# A nanobody against a Bacillaceae acyl carrier protein

The starting design is a nanobody (VHH) of 123 residues, set against a largely helical face of its target, an acyl carrier protein from Bacillaceae. All structures and outcomes here are computed, so every change in binding is a prediction and none is a measurement.

Target sequence: MNKNIKQKIDEILQEVFEIESVDESLLSRESNATWDSLKHLEIIMAIEEEFDIRFSAIEVTEVMNASDLYKIVEKKLYM

Starting design: QVQLQESGGGLVQAGDSLRLSCAASGRTSGIKAMGWFRQAPGKEREFVAASFSFNLYTDSVKGRFTISRNNAKNTVYLQMNSLKPEDTAVYYCVALESRNGGSRNGGRYPAYWGQGTQVTVSS

Residues are numbered sequentially along each chain, without an antibody numbering scheme. The binder's L96, in CDR3, rests on the target's L38, L41, E42 and M45. Framework residues F37 and F47 meet target S37, CDR1 touches target M45, and F54 in CDR2 lies along target F55, S56, A57 and V60. Binder S53 and S98 hydrogen-bond to target E48 and E49, respectively.

Each variant is built on the incumbent, the best design so far, and compared with it. All edits are in the binder.

## CDR3 and CDR1 along the helical face

Problem: V94, at the base of CDR3, only grazes target L38. What does V94L do?

Solution: By the model, the variant is about as likely to bind, and the starting design stays. Leucine does pack against target L38, but binder S98 loses its hydrogen bond to target E49, so gains and losses may cancel.

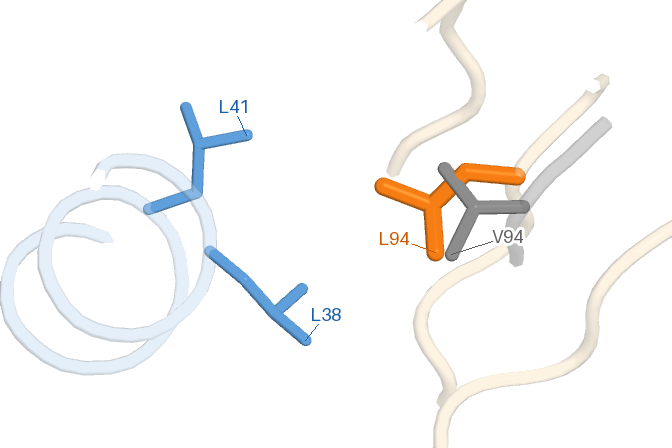
V94L with target L38 and L41; in the close-ups, the old side chain is gray, the new one orange and target residues blue. Each close-up shows one of several predicted models, with close polar atoms joined by dashes; the discussion ignores those that don't recur across predictions.

Problem: A33 in CDR1 rests on target M45. How does A33P fare?

Solution: The predicted chance of binding hardly moves, and alanine stays. Proline keeps the contact with target M45, apparently serving as another compact nonpolar residue.

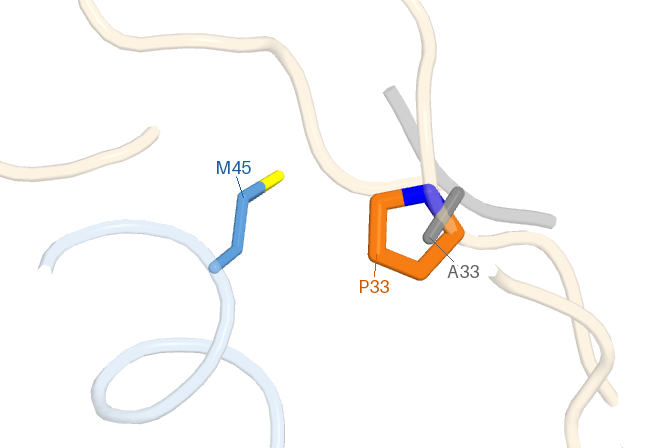
A33P with target M45.

Problem: G107 in CDR3 brushes target E15. What follows from G107R?

Solution: The model finds binding about as likely, so the edit is dropped. Arginine only skims target E18, while binder R108 stops packing there. A positive charge near an acidic surface seems to add little without a salt bridge.

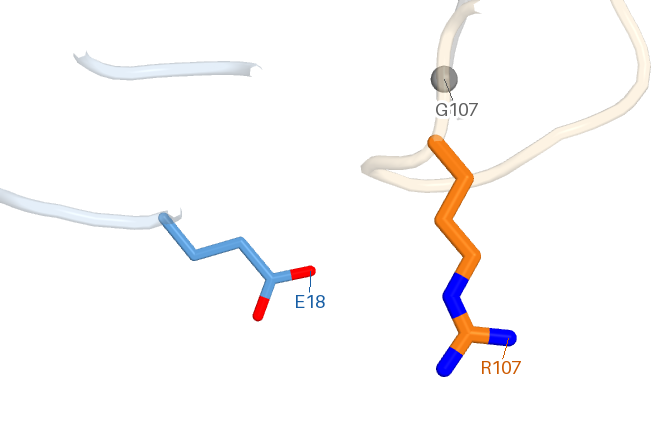
G107R with target E18, the old binder laid onto the new pose.

Problem: L96 contacts target L38, L41, E42 and M45. What happens with L96E?

Solution: This variant is far less likely to bind, by the model, and is discarded. No reliable pose emerges. Glutamate would probably bury a charge among nonpolar side chains, close to the like charge of target E42.

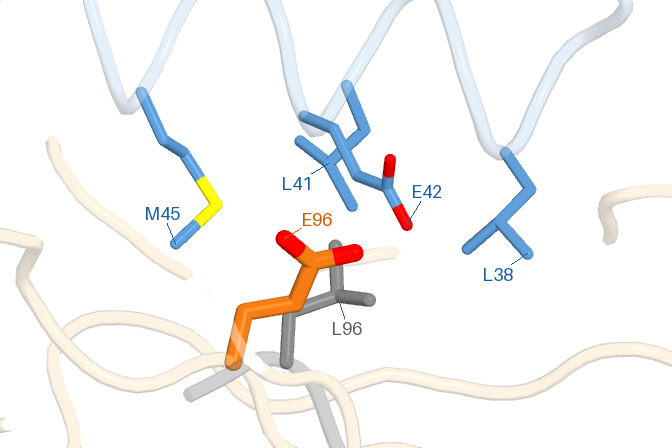
L96E with target L38, L41, E42 and M45.

Problem: A33 touches only M45 on the target. What is the effect of A33L?

Solution: The model makes this variant more likely to bind, and it becomes the incumbent. Leucine reaches target L41 as well as M45, plausibly filling nonpolar space that alanine leaves empty.

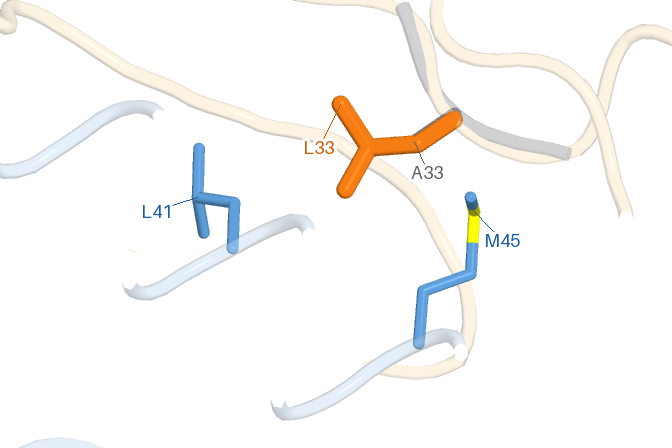
A33L with target L41 and M45.

## CDR2 and the edges of the interface

Problem: N55 in CDR2 makes only glancing contact with target A57. How does N55Y compare?

Solution: Binding is predicted to be more likely, so N55Y joins A33L in the incumbent. Tyrosine also only grazes target A57, and its own contacts do not explain the gain. Nearby, binder S53 now meets target R54 and binder F54 leaves target A57, hinting at a shift of the loop.

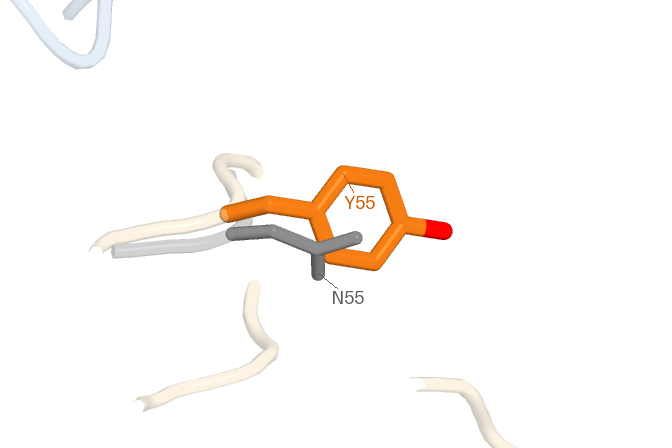
N55Y, with no target residue close enough to be drawn.

Problem: S53 in CDR2 hydrogen-bonds to target E48 and touches target R54, while Y109 in CDR3 rests on target A46. What does S53R+Y109L do?

Solution: By the model, the pair is less likely to bind, and neither edit is kept. R53 gains a salt bridge to target E48 and a hydrogen bond to the backbone of target F55, but sits near the like charge of target R54. L109 just brushes target E42, and binder A50 and F54 come off target L41. Repulsion or lost packing could be responsible, and this variant cannot separate the two edits.

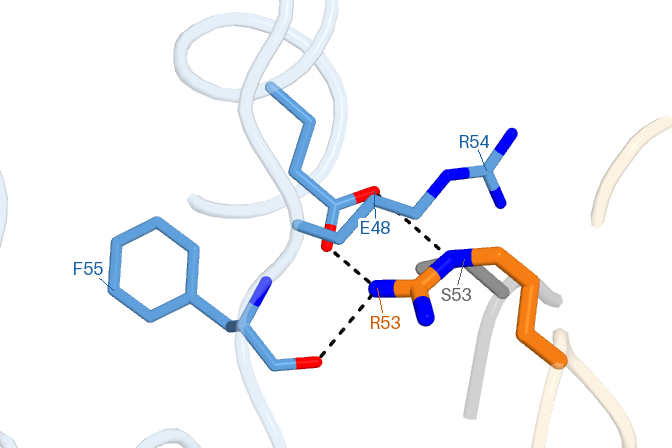
S53R with target E48, R54 and F55.

Problem: G107 still lies lightly against target E15. What comes of G107H?

Solution: The variant is about as likely to bind, by the model, and glycine remains. Histidine makes the same faint contact. Together with the arginine result, this suggests that the position contributes little.

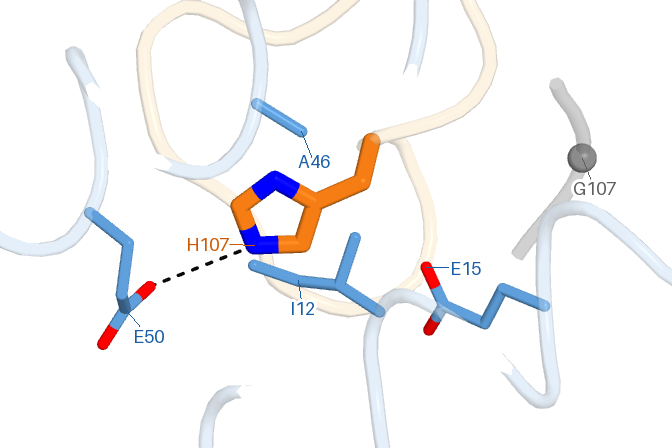
G107H with target I12, E15, A46 and E50, the old binder laid onto the new pose.

## Around target L41 and the CDR3 loop

Problem: In the incumbent, L33 packs against target L41. How does its isomer fare in L33I?

Solution: The model rates binding far less likely, and leucine stays. Isoleucine touches target L41 and M45, yet binder F47 and A50 both lose target L41. Branching next to the backbone may fit poorly here and displace the surrounding packing.

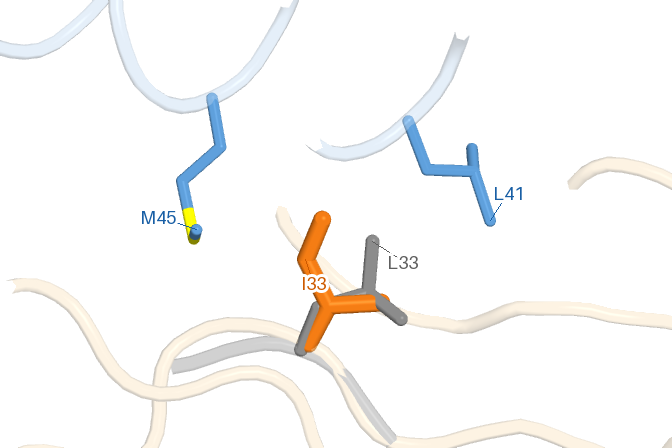
L33I with target L41 and M45.

Problem: Y109 rests on target A46. What is the result of Y109G?

Solution: The predicted likelihood of binding is essentially unchanged, and the incumbent stands. Glycine makes no lasting contact with the target, so the ring seems dispensable in this design. That points tentatively to S53R as the costly edit in the earlier pair.

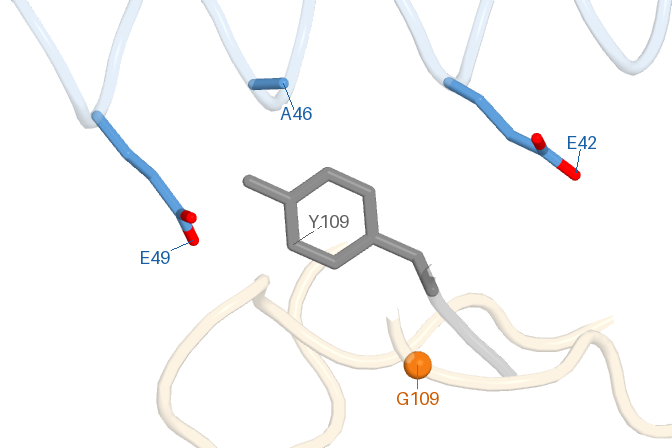
Y109G with target E42, A46 and E49.

Problem: G101 in CDR3 has no consistent contact with the target. What does G101N change?

Solution: Binding is about as likely, by the model, and the edit is left behind. Asparagine finds no steady partner either. Binder N100 loses a backbone hydrogen bond to target E49, as it does with G107H and Y109G, so that bond seems to matter little.

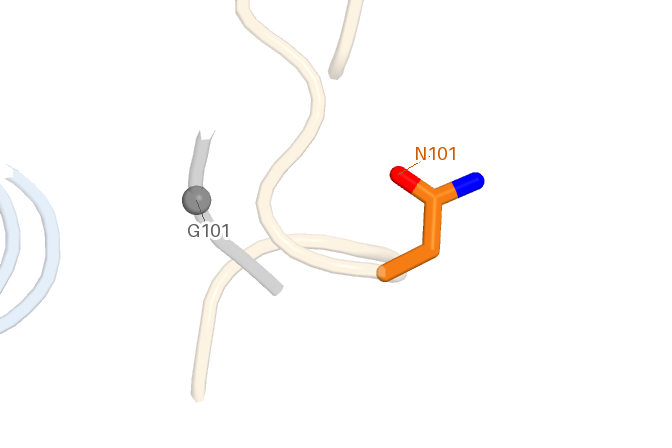
G101N, the old binder laid onto the new pose, with no target residue close enough to be drawn.

Problem: A50 in CDR2 sits against target L41. What happens with A50L?

Solution: By the model, this variant is much less likely to bind, so alanine is retained. Leucine still touches target L41, but binder F47 loses target S37 and L41, and binder S53 loses its hydrogen bond to target E48. The larger side chain probably wedges the surfaces apart.

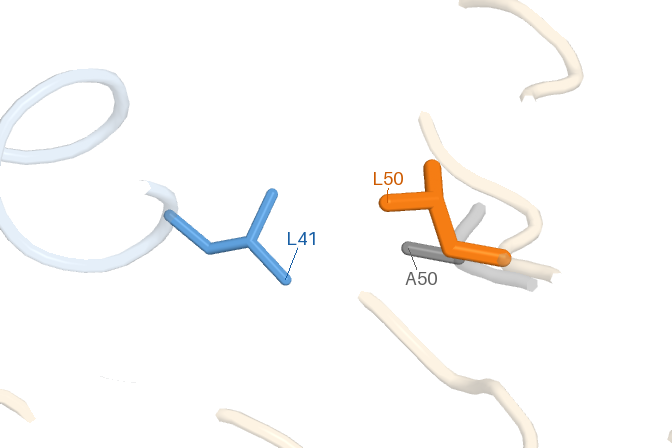
A50L with target L41.

Problem: S53 lies against target R54 and hydrogen-bonds to target E48. How does S53W do?

Solution: The model judges it less likely to bind, and serine stays. Tryptophan preserves both contacts, but binder F47, A50 and F54 all come away from target L41. The variant containing arginine here shows similar losses, so bulk may be the shared difficulty.

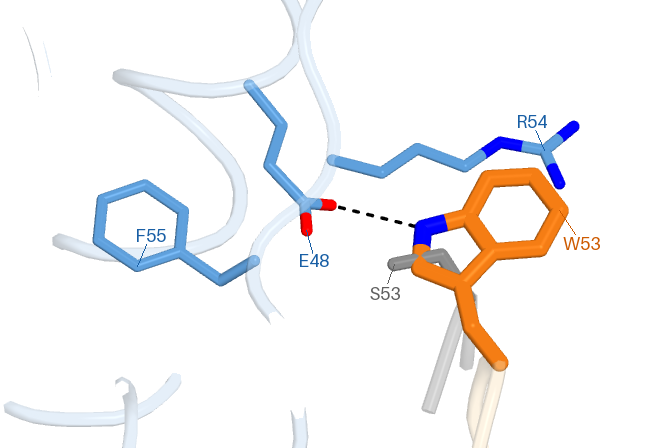
S53W with target E48, R54 and F55.

Problem: L33 is one of several binder residues on target L41. What follows from L33W?

Solution: Predicted binding becomes far less likely, and the edit is dropped. Tryptophan still meets target L41, but binder A50 no longer does, and binder S53 parts from target E48 and R54. The site appears to tolerate alanine or proline and suit leucine, while fitting neither a large ring nor isoleucine's shape.

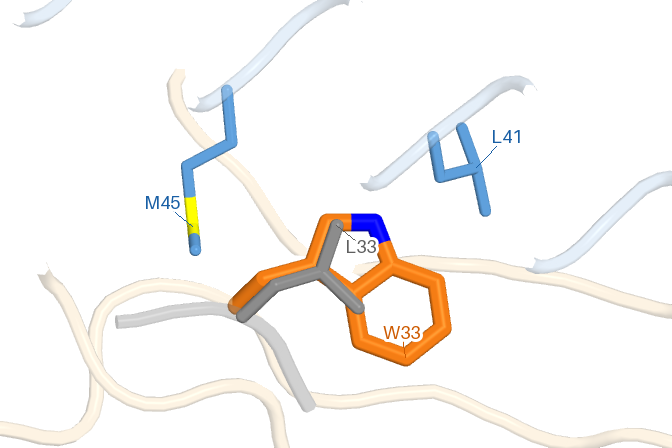
L33W with target L41 and M45.

Problem: L96 spans target L38, L41, E42 and M45. What is the effect of L96F?

Solution: The variant is less likely to bind, by the model, and the incumbent holds. Phenylalanine keeps target L38 and M45 but misses L41 and E42. Staying nonpolar probably costs less than introducing glutamate, though a flat ring seems to fit less well than leucine.

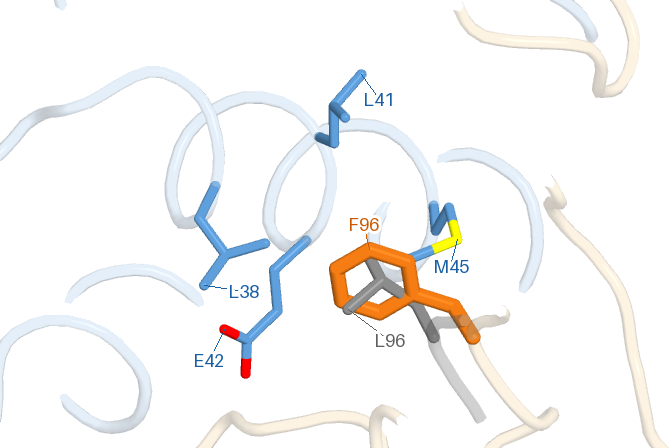
L96F with target L38, L41, E42 and M45.

## CDR2 and CDR3 at the rim

Problem: Y55 grazes target A57, and S98 in CDR3 hydrogen-bonds to target E49. How does Y55L+S98Y compare?

Solution: By the model, this variant is more likely to bind, and both edits enter the incumbent. L55 remains in faint contact with target A57. Y98 lies across target M45, A46, E49 and E50 and hydrogen-bonds to E50, with which binder R108 now forms a salt bridge. Tyrosine plausibly suits this mix of nonpolar and acidic surface, but neither edit is tested alone, so the credit stays with the pair.

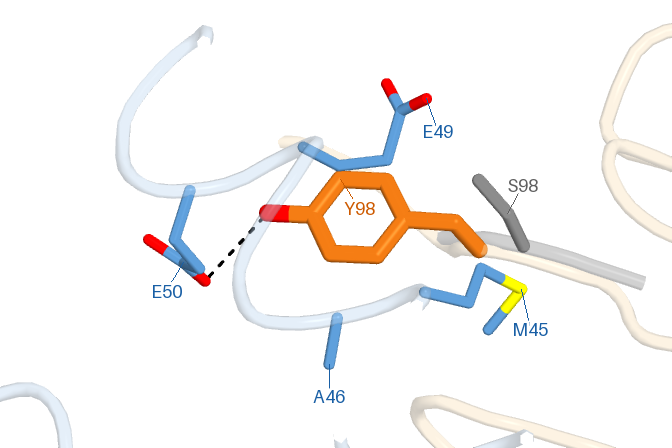
S98Y with target M45, A46, E49 and E50.

## What this target wants from a binder

The best design overall carries A33L+N55L+S98Y. By the model, it is far more likely to bind than the starting design, and its interface is predicted with confidence.

Final design: QVQLQESGGGLVQAGDSLRLSCAASGRTSGIKLMGWFRQAPGKEREFVAASFSFLLYTDSVKGRFTISRNNAKNTVYLQMNSLKPEDTAVYYCVALEYRNGGSRNGGRYPAYWGQGTQVTVSS

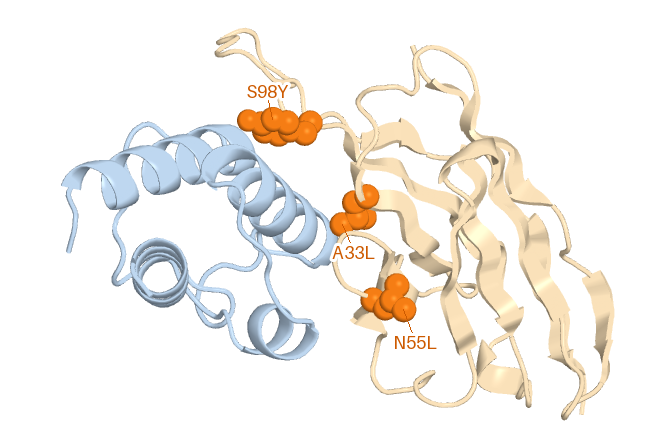
The whole final complex, with the target pale blue, the binder pale orange and side chains that differ from the start as orange spheres.

The predictions favor a closely fitted nonpolar core over target L38, L41 and M45. On the binder, that means leucine at 33 and 96 and a small alanine at 50, flanked by framework F37 and F47. In CDR2, they favor a small serine at 53, hydrogen-bonded to target E48, with the untested F52, F54 and L56 packing nearby. Tyrosine at 55 is preferred to asparagine for unclear reasons, and leucine there is favored in combination with tyrosine at 98, which covers the rim by target E49 and E50. Binder positions 94, 101, 107 and 109 show little preference among the single edits tried.

The predictions argue against a negative charge or phenylalanine at binder position 96, isoleucine or tryptophan at 33, and extra bulk at 50 or 53. Wherever a disfavored variant has a reliable pose, some binder residues lose hold of target L41, which suggests that an added contact is worth having only if that shared packing survives.